How does a small protein grip a surface where glycines and alanines offer little side chain to hold, and where the neighboring histidines, lysines and arginines bring polar groups that need either water or a partner? That is the problem posed by this largely helical site on a DUF4287 domain-containing protein.

Here is the target: MTDTAQPATPATKSGVKGPASYFPSIEKKYGRPVTEWKDLIRASPLTRHMELVTWLKTEHGLGHGHANALVAHTLAEDSGR

And here is our starting minibinder, 76 residues long: NKKKRRKKMEKLISILLKEAGSIESSDPEIFAYQLLAQMSPEDFKLYNELLEELDDEEEMYELMIEIAKAVMEERQ

Modelled complex:
Amino acid sequence: MTDTAQPATPATKSGVKGPASYFPSIEKKYGRPVTEWKDLIRASPLTRHMELVTWLKTEHGLGHGHANALVAHTLAEDSGR
Amino acid sequence: NKKKRRKKMEKLISILLKEAGSIESSDPEIFAYQLLAQMSPEDFKLYNELLEELDDEEEMYELMIEIAKAVMEERQ
Repeated sequence: MTDTAQPATPATKSGVKGPASYFPSIEKKYGRPVTEWKDLIRASPLTRHMELVTWLKTEHGLGHGHANALVAHTLAEDSGR
Repeated sequence: NKKKRRKKMEKLISILLKEAGSIESSDPEIFAYQLLAQMSPEDFKLYNELLEELDDEEEMYELMIEIAKAVMEERQ
């Protein structure tokens, strides 16, 4: 009688979307975890996508692609529950 | 250079028509950010490279909305 041990599977990367593919470079360039960026976005009184993107670019110096990735991910995460 | 951007935009819209099946919003701005969130890593990179060719944030926004509207209209 052999028990089937669950093989160690690689961490599933399902759910990795285009915005999430930018997250390692965001953390490296700006020195702040993505979780903190998401908290900043959620705490903002701004609700519109491009307002948030512009705010990140002007107030935190993010590049457009990095700001866009953070905002798109956060808004979709919060709206698509 | 505009020809290259337009060609990239048309290619991206064609790709996104195949990938945008689950988005149900009728608001182009909401559709746009949900589309961005669902793009593959390769498509998102192409999208951002396209926008980075523009120096003006209003033009970037208008291009984002134009792409979203094109996908919404073609999907119907």

The binder faces the site with its second, third and fourth helices and their connecting loops. Each round mutates the parent sequence, meaning the best design so far. All structures and effects come from a structure prediction model, and real binding may differ.

## Round 1: F44->S

F44->S is predicted to destabilize the complex severely. In the parent sequence, this helix 3 phenylalanine lies against target G18, P19, Y22 and A69. With serine, the binder cannot be placed reliably, probably because a small hydroxyl group cannot replace that broad nonpolar surface.

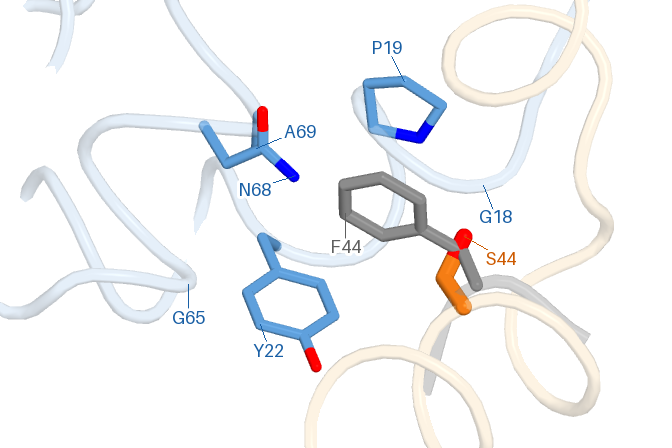
F44->S laid onto the parent pose, with the old side chain gray, the new one orange, and target residues including P19, Y22 and A69 blue. Only one of the repeated predictions is pictured each time, with dashes for its possible hydrogen bonds; some don't hold up in repeat predictions, and the text doesn't count them.

## Round 2: Q34->K + Y61->R

Q34->K + Y61->R underperforms in silico. Before the change, Q34 on helix 2 hydrogen-bonds to target S79, and Y61 on helix 4 rests on target M50. Afterward, the binding geometry is uncertain. Extra positive charge may suit this site poorly, but we cannot separate the two mutations.

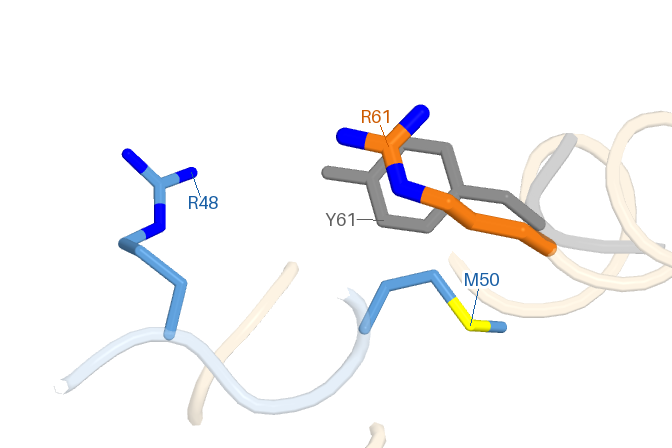
Y61->R laid onto the parent pose, near target R48 and M50.

## Round 3: Q34->L

Q34->L is predicted to stabilize the complex and is carried forward. It trades the hydrogen bond to target S79 for nonpolar contact with A76, whose methyl group plausibly suits leucine. Binder Y33 also gains contact with target A72 and A76, and binder E52 hydrogen-bonds to the backbone of target G65.

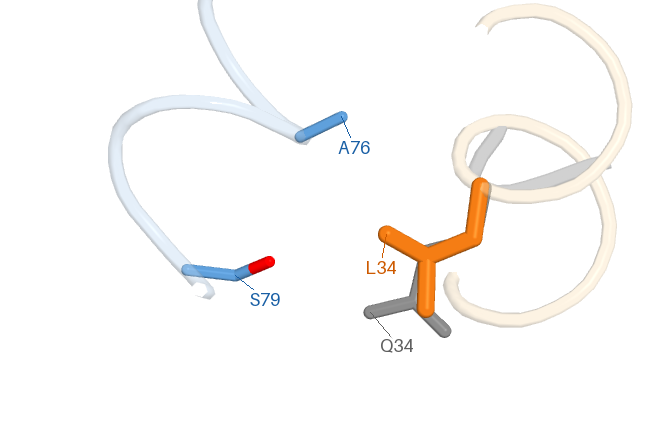
Q34->L beside target A76 and S79.

## Round 4: S40->Y + Y61->V

S40->Y + Y61->V is disfavored by the calculation. Loop residue S40 only grazes target G18, and tyrosine merely adds a brush with T12. Valine keeps Y61's contact with target M50 but cannot make its hydrogen bond to R48. Binder E52 and M64 also lose their packing against target H64 and H49, respectively.

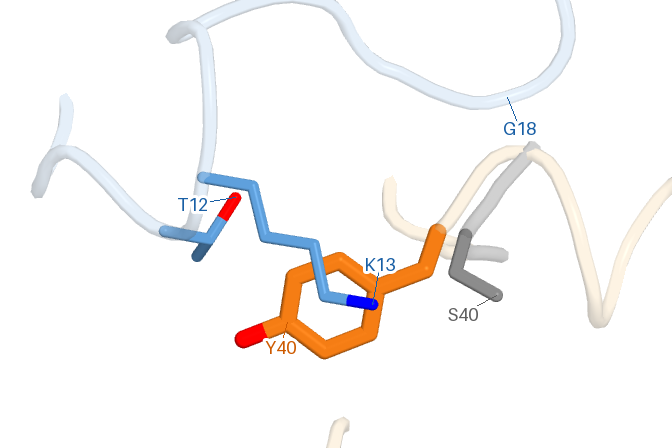
S40->Y near target T12, K13 and G18.

## Round 5: A37->L + P41->E

A37->L + P41->E is predicted to be highly damaging. A37 on helix 2 lightly touches target K17, P19, A72 and A76, while P41 on helix 3 nestles against K17, G18 and S21. No dependable arrangement emerges for the variant. Crowding by leucine or loss of the proline ring could each be responsible.

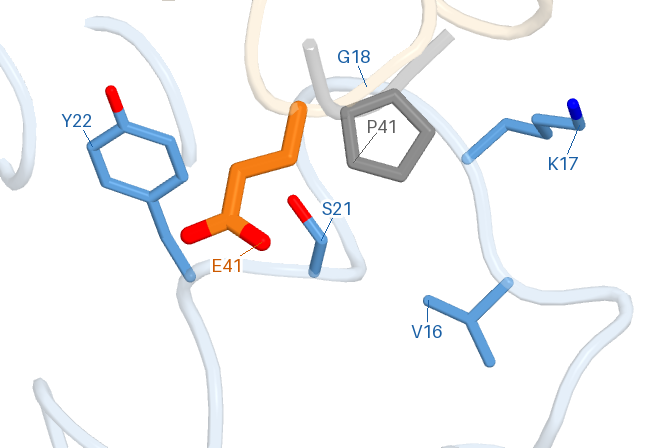
P41->E with target K17, G18 and S21.

## Round 6: K45->G

K45->G is predicted to be tolerated, with essentially no change, so the parent sequence stays. Lysine and glycine alike only skim target Y22, suggesting that this helix 3 side chain contributes little. Binder E52 loses its hydrogen bond to target G65 at no evident cost.

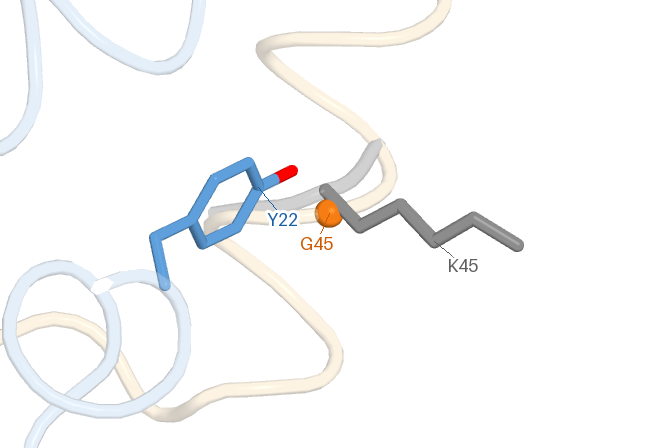
K45->G beside target Y22.

## Round 7: L34->W

L34->W is expected to reduce affinity. Where leucine meets target A76, tryptophan lies against S79 and G80, and binder Y33 loses target A72. Hydrophobicity alone seems insufficient here: the side chain apparently must also fit against A76.

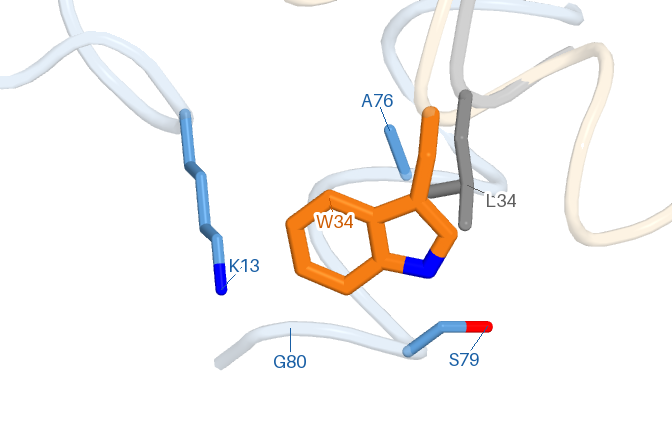
L34->W with target A76, S79 and G80.

## Round 8: E29->K + E57->R

With E29->K + E57->R, predicted affinity falls sharply. In the parent sequence, E29 on helix 2 forms a salt bridge with target R48 and a hydrogen bond to the H49 backbone, while loop residue E57 pairs with target K57. Reversing both charges leaves no convincing complex, plausibly because attraction becomes repulsion.

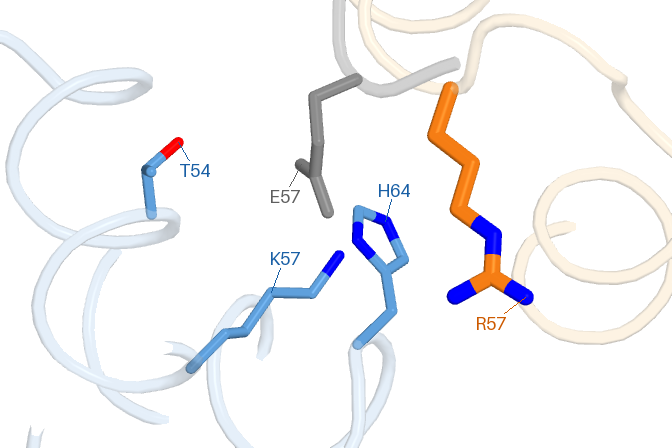
E57->R laid onto the parent pose, near target T54, K57 and H64.

## Round 9: F44->M

F44->M is strongly disfavored by the calculation. Phenylalanine spans target G18, P19, Y22, N68 and A69, and methionine, like serine, leaves the binder's placement unresolved. Since methionine is nonpolar too, the size and flat, rigid shape of the ring likely matter.

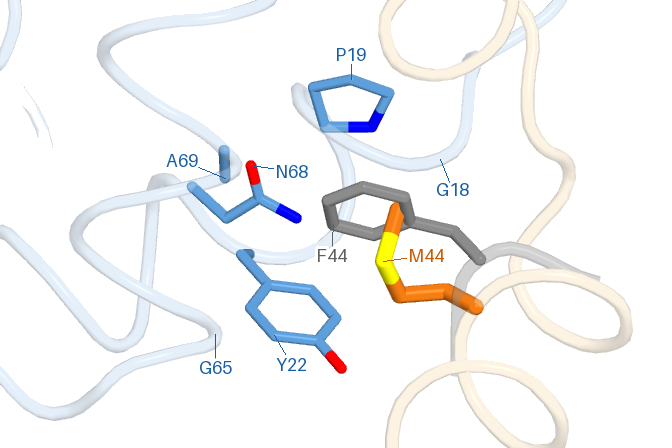
F44->M laid onto the parent pose, among target P19, Y22, N68 and A69.

## Round 10: A37->T + E52->Y

A37->T + E52->Y underperforms badly in silico. Threonine puts a branched side chain near target P19, A72 and A76. Tyrosine replaces a helix 3 glutamate that contacts target H64 and the G65 backbone. The resulting structure is too uncertain to show which mutation does the harm.

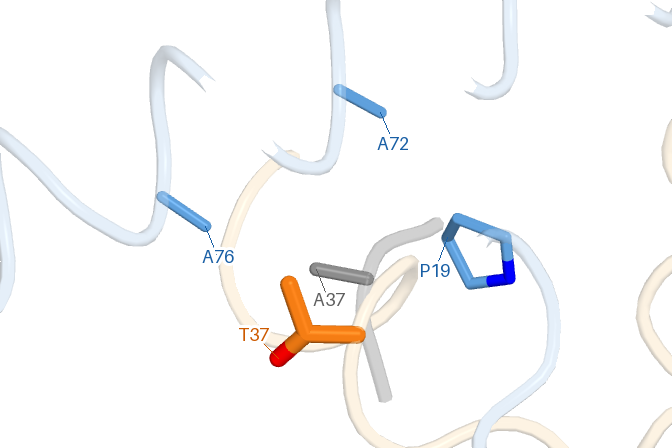
A37->T facing target P19, A72 and A76.

## Round 11: A37->S

A37->S comes out neutral in the calculation and is not kept. Serine retains alanine's light contacts with target K17, P19, A72 and A76, so a small polar group seems to fit. Again, binder E52 gives up its bond to target G65 without apparent penalty.

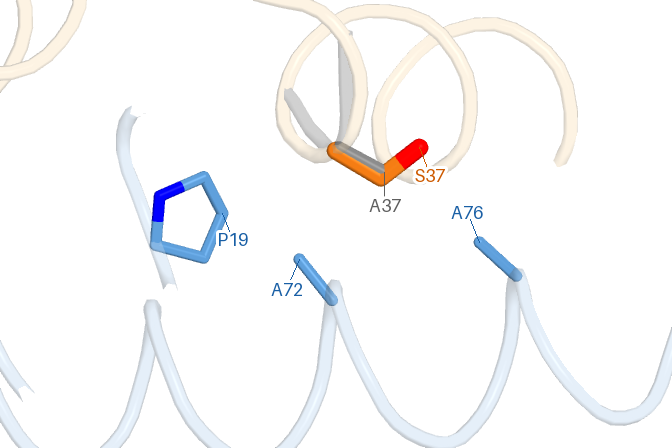
A37->S facing target P19, A72 and A76.

## Round 12: A37->M + E58->W

A37->M + E58->W is predicted to destabilize the complex. Methionine presses against target P19, H73 and A76, but binder P41 loses target K17 and G18. Position 58, on helix 4, makes no lasting contact before or after. Bulk at 37 may displace its neighbors, though this pair cannot establish that.

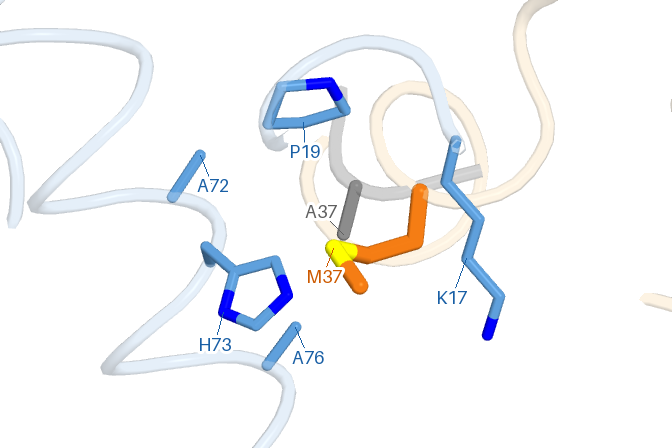
A37->M among target P19, H73 and A76.

## Round 13: M60->D

For M60->D, the expectation is reduced affinity. On helix 4, methionine's packing against target H64 gives way to a hydrogen bond. Binder E52 loses target H64 and G65, and binder Y33 loses target A72. The new bond may not repay the lost packing and the cost of desolvating a carboxylate.

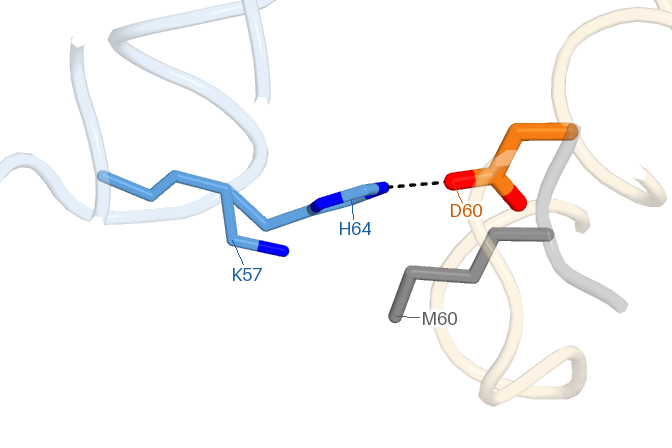
M60->D near target K57 and H64.

## Round 14: S40->Y

S40->Y on its own underperforms in silico. Tyrosine, like serine, scarcely reaches target G18. Binder E57 gains target T54, but binder Y33 and E52 lose target A72 and G65, respectively. This mutation could account for round 4, although its local contacts do not explain the penalty.

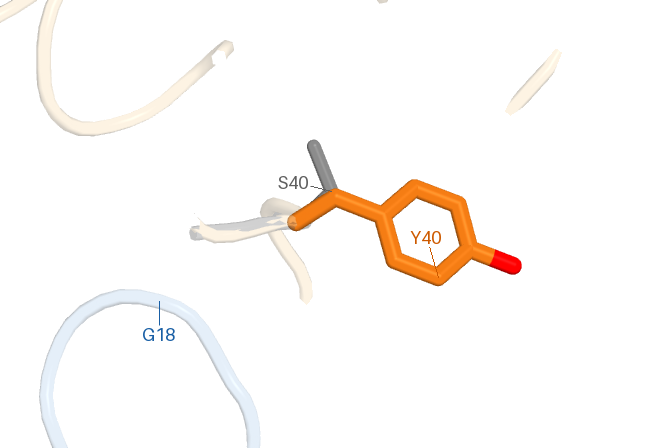
S40->Y beside target G18, with the parent binder laid onto the new pose.

## Round 15: L51->S

L51->S is predicted to be advantageous and joins the parent sequence. Leucine on helix 3 only brushes target H64, whereas serine settles against it, perhaps because a smaller residue allows a closer approach. Binder Y33 shifts from target A72 to S79, binder L36 gains target H49, and binder E57 replaces M60 against target H64. Binder E52's bond to target G65 disappears.

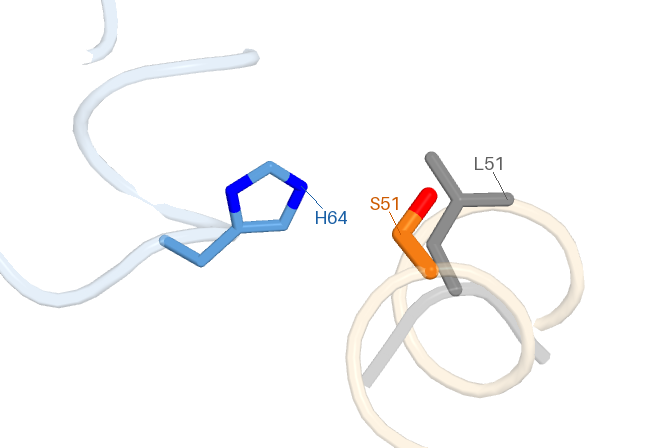
L51->S beside target H64.

## Round 16: K45->Y + N48->H

K45->Y + N48->H is predicted to be damaging. Position 45 remains at the fringe of target Y22. Binder N48, on helix 3, hydrogen-bonds to target Y22 and N68, whereas histidine simply leans on Y22 and G65. Binder L36 also loses target H49. The missing hydrogen bonds are a plausible cause, though neither mutation is tested alone.

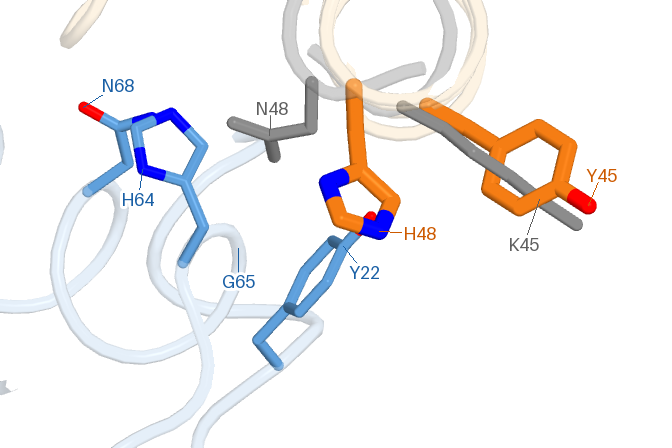
K45->Y + N48->H with target Y22, G65 and N68.

## Round 17: L36->I + Q38->R

L36->I + Q38->R outperforms the parent sequence by a wide margin in silico, and both helix 2 mutations are kept. Isoleucine retains target A72 but releases H49. Arginine, like glutamine, grazes target K17, and it now brushes R81 too. Binder A37 closes onto target A72, binder Y33 loses target S79, and binder E29 swaps its salt bridge with target R48 for a hydrogen bond to the H49 backbone. These shifts do not clearly explain so large a gain, and the credit belongs to the pair.

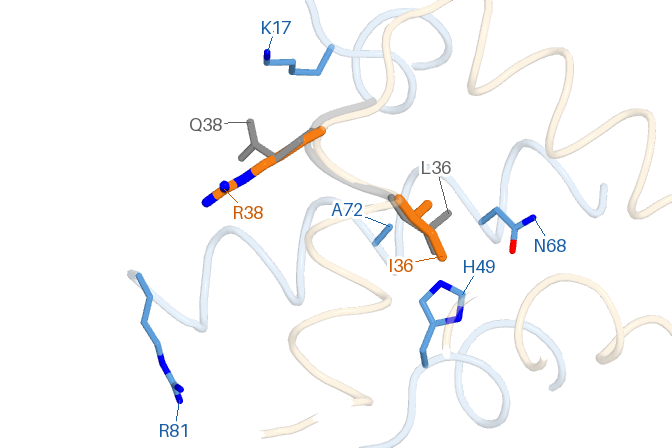
L36->I + Q38->R with target K17, H49, A72 and R81.

## Round 18: E58->D

E58->D leaves predicted stability about the same and is not adopted. Glutamate by now rests against target M50, and aspartate does likewise, suggesting that either length of acidic side chain serves.

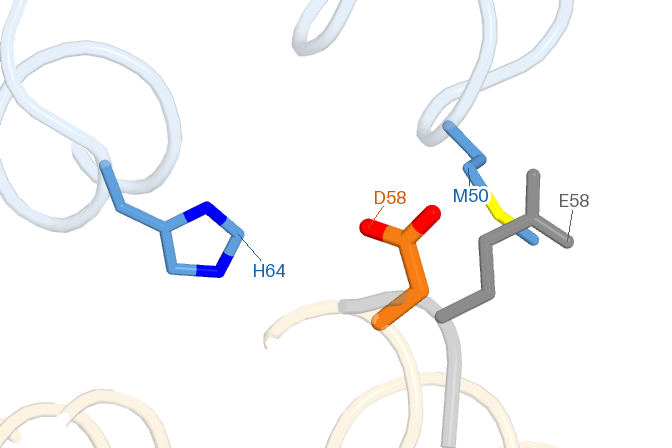
E58->D near target M50 and H64.

## What the predictions favor

The best design carries Q34->L + L36->I + Q38->R + L51->S. It far outperforms the start in silico, with a confidently predicted interface.

Its sequence is: NKKKRRKKMEKLISILLKEAGSIESSDPEIFAYLLIARMSPEDFKLYNELSEELDDEEEMYELMIEIAKAVMEERQ

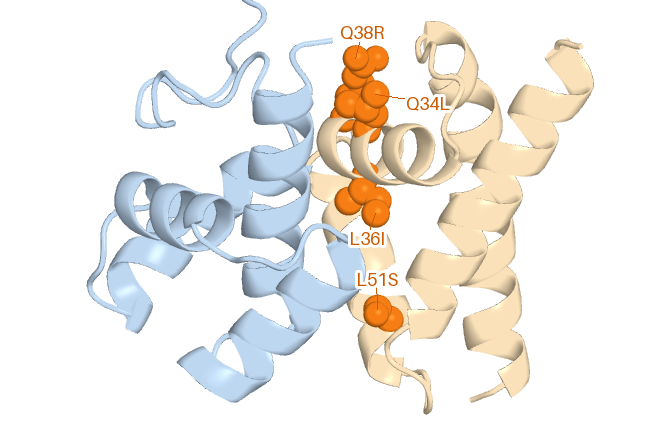
The final complex, with the target pale blue, the binder pale orange, and side chains that differ from the start as orange spheres.

The predictions most clearly favor phenylalanine at binder position 44, spread over target G18, P19, Y22, N68 and A69. Around it, the best design keeps P41, a backbone hydrogen bond from M39 to target G18, and the N48 amide bonded to target Y22 and N68.

Along helix 2, they favor nonpolar side chains fitted to the target's alanines: Y33 and L34 against target A76, and I36 and a small residue at 37 against target A72, with R38 accompanying I36. Elsewhere they favor serine at 51, which hydrogen-bonds to target H64 in the final model, glutamates at 29 and 57 facing the target's H49 backbone and K57, and Y61 against target H49 and M50.

They disfavor serine or methionine at 44, tryptophan at 34, tyrosine at 40 and aspartate at 60. On the weaker evidence of paired mutations, they also argue against enlarging 37 beyond serine, replacing P41, N48 or Y61, and reversing the charges at 29 and 57.